# Reading a nanobody interface on 7,8-dihydroneopterin aldolase

The nanobody covers two helical stretches and the loop between them on 7,8-dihydroneopterin aldolase from Acidobacteriota. This surface mixes alanines, leucines and valine with charged side chains.

Target: MDQVFIHRLETYCIVGVNPWEREVQQKVCLDIVMDCSTREAAADDDMAKAVDYRAVAKAVLDLVTNSRFYLVEALAEAVAKLILEVQPRVQAVTVTVSKPGAVRFAQEVGVRIRREREKPQ

Starting nanobody: EVQLVESGGGLVQTGGSLRLSCTASGSGSDLLYQGWYRQVPGTQYELVAGITIGGIKFYEDSVKGRFTISRDNAKNTLYLQMNSLKPEDTGMYYCAGLSPYKSTFSWGQGTQVTVSS

Predicted starting complex, target first:
Amino acid sequence: MDQVFIHRLETYCIVGVNPWEREVQQKVCLDIVMDCSTREAAADDDMAKAVDYRAVAKAVLDLVTNSRFYLVEALAEAVAKLILEVQPRVQAVTVTVSKPGAVRFAQEVGVRIRREREKPQ
Amino acid sequence: EVQLVESGGGLVQTGGSLRLSCTASGSGSDLLYQGWYRQVPGTQYELVAGITIGGIKFYEDSVKGRFTISRDNAKNTLYLQMNSLKPEDTGMYYCAGLSPYKSTFSWGQGTQVTVSS
Repeated sequence: MDQVFIHRLETYCIVGVNPWEREVQQKVCLDIVMDCSTREAAADDDMAKAVDYRAVAKAVLDLVTNSRFYLVEALAEAVAKLILEVQPRVQAVTVTVSKPGAVRFAQEVGVRIRREREKPQ
Repeated sequence: EVQLVESGGGLVQTGGSLRLSCTASGSGSDLLYQGWYRQVPGTQYELVAGITIGGIKFYEDSVKGRFTISRDNAKNTLYLQMNSLKPEDTGMYYCAGLSPYKSTFSWGQGTQVTVSS
């Protein structure tokens, strides 16, 4: 299936279980891959038939920046749910949430999840 | 736990207007995202309009230009202004939201909107 993507979307948020993490914003990086057909948008050169990746990026940044989840798993889940709610053309989304420099000697650590649209099937 | 209470539903004629309200209270009521959903009983919920905490808005195609979602942060209240109502807009309307602490949606009990011919 065709994909629309946003790479290395960066912001700061409260995330983590340690007491110091509840008081200090940490840098997080998101990679978003949205499974959807691009054929209709391309056929008519029609933005109304495309995934609006600018709107997605803005909404994700707004959600993440204001979030206070304990786990990166929960943050990733919330982002995936938001995208599926606001972009009906997206059949599945893959969300990677990374914390750069959070573990000594690792460039980054994080989680990658895939969520498909729930349907009566 | 966040609690959501809807109001403003009712019976209205085609072409009429209604304004729905949803007040959030309790812990986690600074919701990251809120939406209005509608349902014919026995079917899945359908997003009507959504808004992020920072004010980014989304609408289902069939309501664009007729419905407006907005939020009063001081009152912690979400609104849906529904203009030019059609019989197809009839349904139970729910307010739902995503808390900054949990990745699951919280839902209100719903308010009925009925649009007559």

All structures and outcomes here come from prediction rather than measurement, so real binding may differ. Numbering runs sequentially along each chain and follows no antibody scheme. Each mutant alters the incumbent, the best nanobody so far, and is compared with it.

## The helices and the CDR3 edge

Problem: What does L32Q/F58T, spanning CDR1 and CDR2, do to the starting design?

Solution: It is predicted to destabilize the complex greatly. Binder L32 originally rests against target L63, N66, S67 and F69, and F58 against target A59 and V86. The mutant cannot be placed reliably, so its contacts are unknown. Making both side chains polar probably sacrifices hydrophobic burial, but their shares cannot be separated.

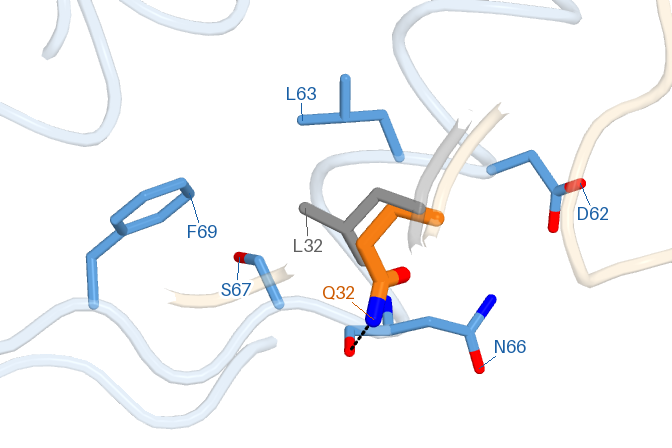
L32Q beside target L63, N66, S67 and F69, with the old side chain gray, the new one orange and target residues blue. Throughout, dashed lines are the polar contacts of just the one model drawn; the text follows the consensus of the predictions, so the two can differ.

Problem: How does K102L/T104Q in CDR3 fare?

Solution: The ranking is essentially unchanged, and the incumbent stays. Before and after, binder position 102 only grazes target F69, and 104 only grazes target K81. Such marginal contacts probably leave side-chain chemistry little to act on.

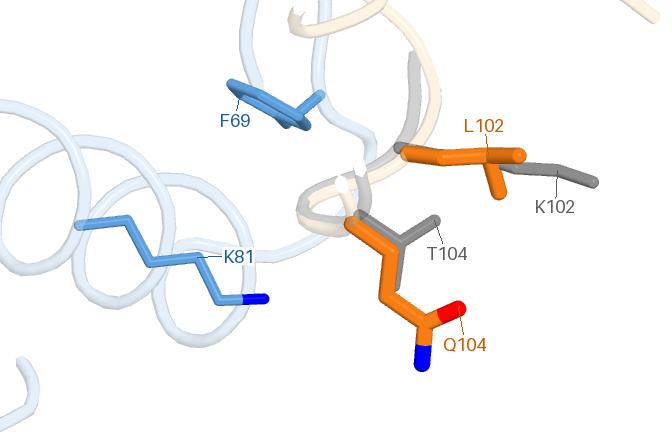
K102L/T104Q with target F69 and K81.

Problem: What follows from introducing a charge into CDR3 with F105E?

Solution: The calculation has no real preference, so F105 remains. The ring lies against target K81 and E85. Glutamate forms a salt bridge with K81 but sits near the like charge of E85, so attraction and repulsion may cancel.

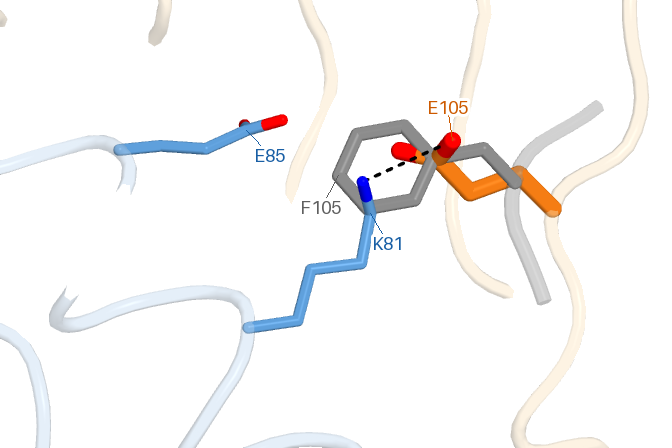
F105E with target K81 and E85.

Problem: Where does S103P, also in CDR3, rank?

Solution: It ranks higher and becomes the incumbent. Like serine, proline touches target A74, E77 and A78, with a backbone hydrogen bond to target K81. The unchanged contacts do not explain the gain. Proline may steady the loop, or its nonpolar ring may suit the alanines.

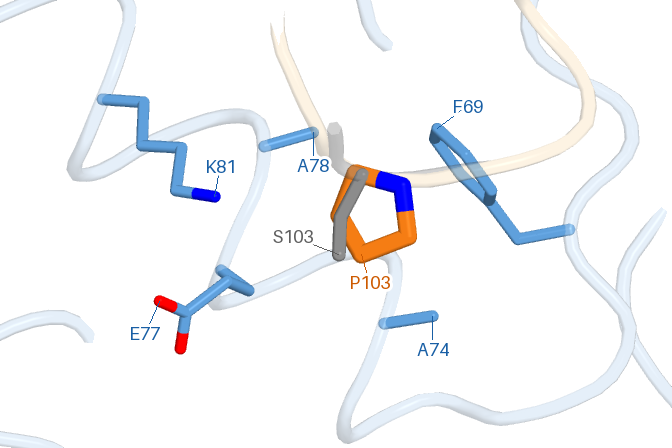
S103P with target F69, A74, E77, A78 and K81.

Problem: What happens when L98P adds another proline to CDR3?

Solution: Predicted stability is about the same, and L98 is retained. Leucine touches target A78, whereas proline has no consistent partner. Binder Y33 and F58 lose some contacts and gain others, while framework L47 reaches target E85, which may compensate.

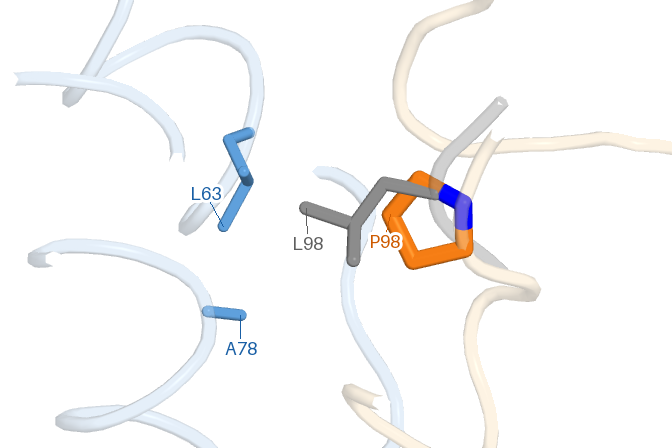
L98P with target L63 and A78.

Problem: How does the CDR3 pair Y101I/F105L compare?

Solution: The calculation favors it, and both mutations are carried forward. Binder I101 keeps the tyrosine's contact with target R68, and L105 keeps the phenylalanine's contacts with target K81 and E85. Elsewhere, binder D30 gains a salt bridge to R68, while P103 loses its backbone hydrogen bond. Smaller aliphatic side chains may let the loop settle better, but neither mutation can be credited alone.

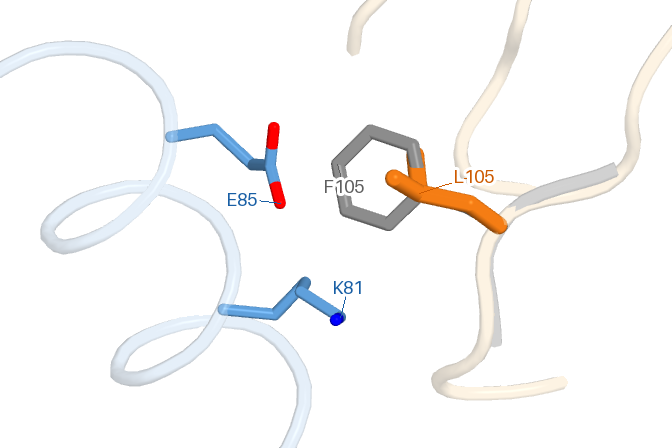
F105L with target K81 and E85.

## CDR1 and its neighboring loops

Problem: What is the effect of L31F in CDR1?

Solution: The mutant ranks level with the incumbent and is not adopted. Neither side chain makes lasting contact with the target, so the ring apparently has nothing to bury itself against.

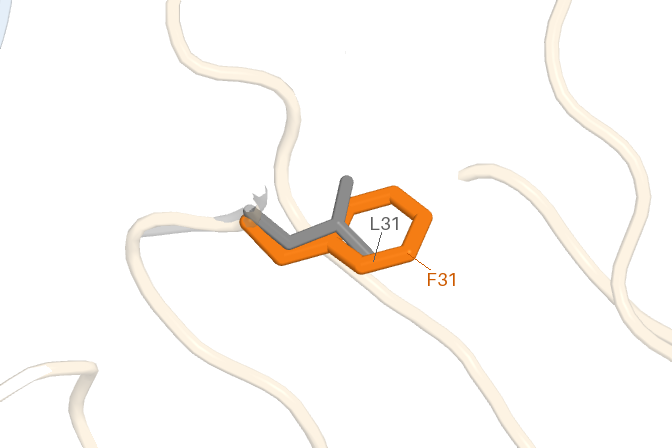
L31F, with no target residue near enough to draw.

Problem: How does Q34M/P100D, in CDR1 and CDR3, perform?

Solution: It is predicted to stabilize the complex and becomes the incumbent. Binder position 34 has no regular target contact in either form. P100 lies against target R68, whereas D100 only brushes target F69. Binder D30 and I101 also let go of R68, while framework Q44 regains a contact with target P120. These contacts offer no clear explanation, and either mutation could be responsible.

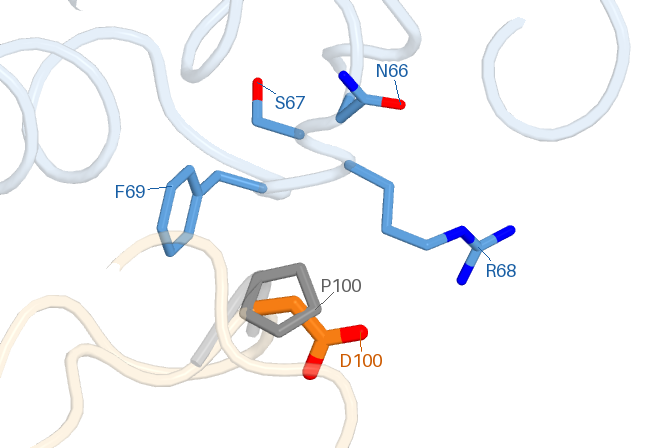
P100D with target N66, S67, R68 and F69.

Problem: What does the calculation make of F58Y/L105P, in CDR2 and CDR3?

Solution: It strongly disfavors the pair, which is discarded. Binder Y58 still touches target A59 and V86, and trades nonpolar contact with target A55 for a hydrogen bond to its backbone. P105 keeps target K81 but loses E85. Binder T52 and I56 also leave target A59, and P103 leaves target A78. The added hydroxyl, the constrained backbone or both may unseat the loops.

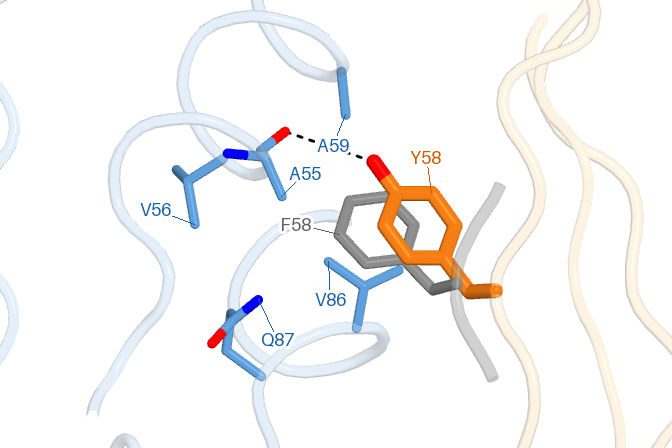
F58Y with target A55, A59 and V86.

Problem: Where does L32Y/K102S, in CDR1 and CDR3, stand?

Solution: It ranks far lower, leaving the incumbent in place. Binder Y32 keeps target L63 but loses the leucine's contacts with N66, S67 and F69, and S102 gives up a faint contact with F69. Binder I53 and P103 lose contacts too. The tyrosine may be too bulky, although this pair cannot isolate it.

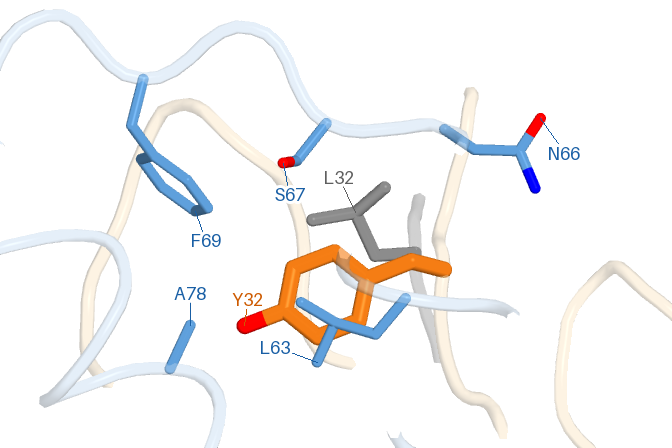
L32Y with target L63, N66, S67 and F69.

Problem: What does L98P do now that the incumbent also carries Q34M/P100D/Y101I/F105L?

Solution: This time it is predicted to destabilize the complex severely, so L98 stays. The contact with target A78 disappears again, and binder Y33 and F58 shift much as before, so contacts do not explain the difference. The altered CDR3 may be less able to accommodate proline. Tolerance in one background need not carry over to another.

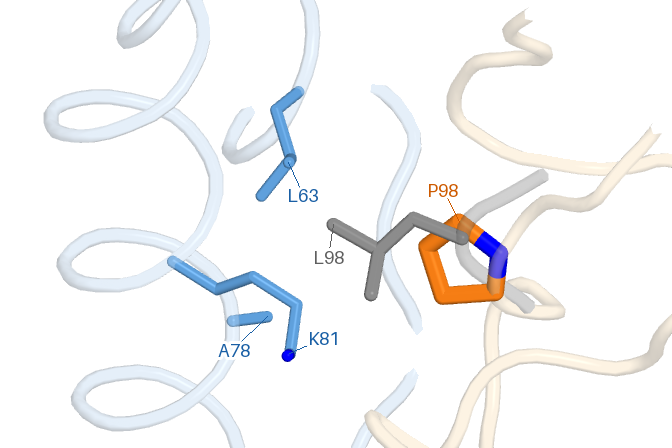
L98P with target L63, A78 and K81.

## CDR2 and CDR1 across the helical face

Problem: What comes of shortening a CDR2 side chain with I56V?

Solution: The ranking hardly moves, and I56 is kept. Valine reaches target K58 and A59 just as isoleucine does, so the extra carbon appears dispensable.

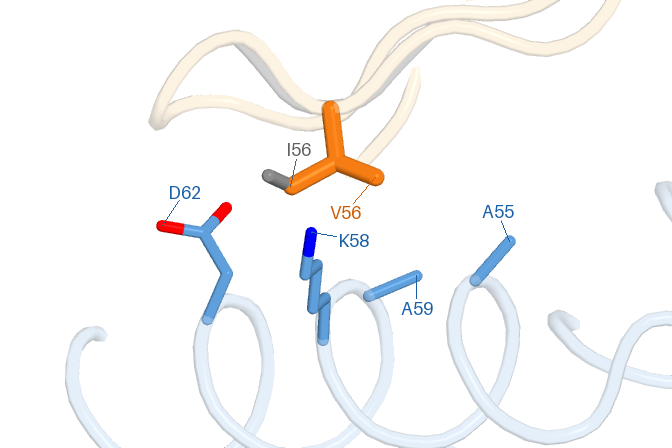
I56V with target K58 and A59.

Problem: And what of making the same position polar with I56N?

Solution: This too is neither favored nor disfavored, and the incumbent stands. Asparagine keeps both target K58 and A59 as partners. The site may be exposed enough for a polar group to remain hydrated.

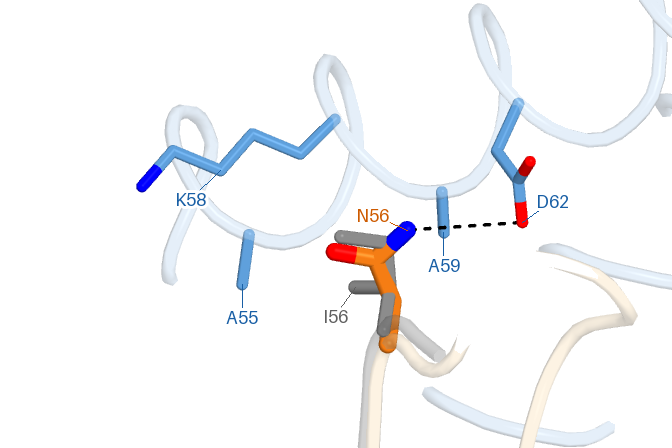
I56N with target K58 and A59.

Problem: How does Y33T/T104S, in CDR1 and CDR3, rank?

Solution: It ranks lower and is set aside. Binder Y33 spreads over target L82, E85 and V86, whereas threonine only skims target L63 and L82. S104 loses a marginal contact with target K81, and binder F58 shifts away from target A55 and A59. Losing the broad ring is the likelier cause, though it is not tested alone.

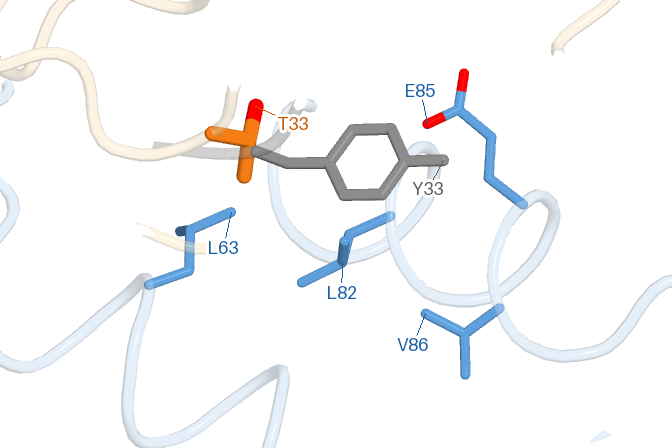
Y33T with target L63, L82, E85 and V86.

Problem: What does L32Y do by itself?

Solution: It is heavily disfavored by the calculation, and L32 remains. Tyrosine touches target L63, N66 and S67 and adds a hydrogen bond to the N66 backbone, but loses F69. Binder P103 also loses target A74. This mutation alone suffices for a large penalty, suggesting that leucine's compact nonpolar shape matters more here than an added hydrogen bond.

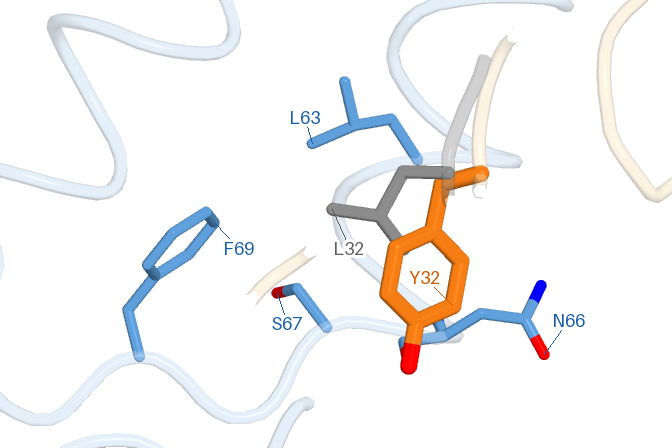
L32Y with target L63, N66, S67 and F69.

Problem: What results from F58W/P103R, in CDR2 and CDR3?

Solution: A large predicted destabilization results, and neither mutation is kept. Binder W58 holds target A59 and V86 and gains L82, but loses A55. R103 holds target A74 and E77 but loses the proline's contacts with F69 and A78, and forms no salt bridge. Either larger side chain may fit poorly, and the blame cannot be divided.

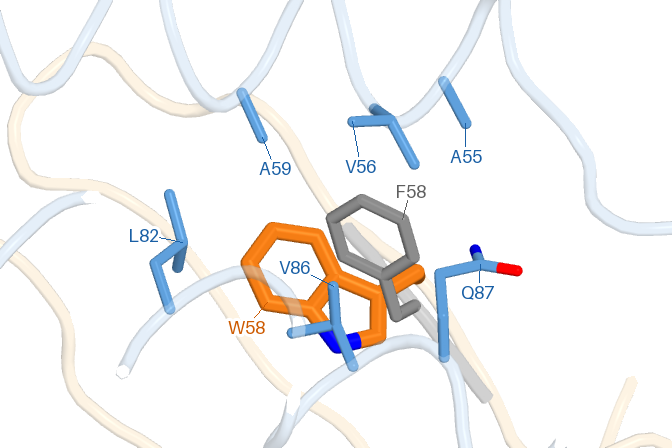
F58W with target A55, A59, L82 and V86.

## What the surface asks of a binder

The best design carries Q34M/P100D/Y101I/S103P/F105L. It ranks far higher than the start, and its interface is predicted with confidence.

Best nanobody: EVQLVESGGGLVQTGGSLRLSCTASGSGSDLLYMGWYRQVPGTQYELVAGITIGGIKFYEDSVKGRFTISRDNAKNTLYLQMNSLKPEDTGMYYCAGLSDIKPTLSWGQGTQVTVSS

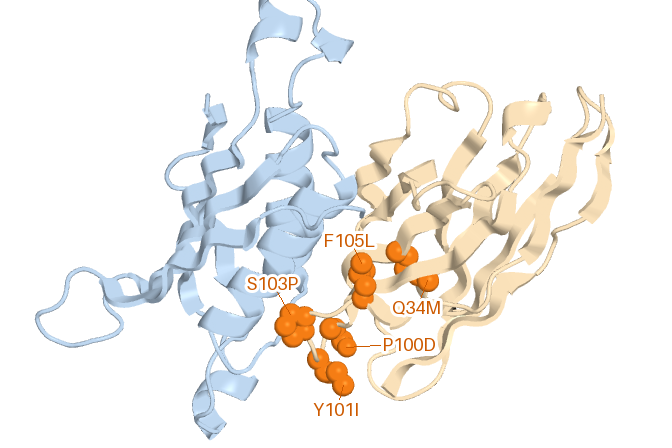
The whole final complex, with the target pale blue, the binder pale orange and side chains that differ from the start as orange spheres.

The predictions favor a largely nonpolar binding face. They most clearly support leucine at binder position 32, against target L63, N66, S67 and F69, and proline at 103, over target F69, A74, E77 and A78. Binder L98 is best retained beside target A78. Aromatic Y33 covers target L82, E85 and V86, F58 covers target A55, A59 and V86, and aliphatic L105 lies along target K81 and E85, although support for these three choices comes from paired mutations.

Hydrogen bonds from binder T52 and the G54 backbone to target D62, and from framework Y37 to target E85, complete the interface but go untested. Binder positions 31 and 56 tolerate the replacements tried, and 102 and 104 accept leucine and glutamine together. Contact with target R68 appears dispensable.

The calculations argue against tyrosine at binder position 32 and against proline at 98 in the final loop. Pairs that replace F58 or shrink Y33 also rank lower. On this surface, an added hydrogen bond or salt bridge is no guarantee of a more stable predicted complex.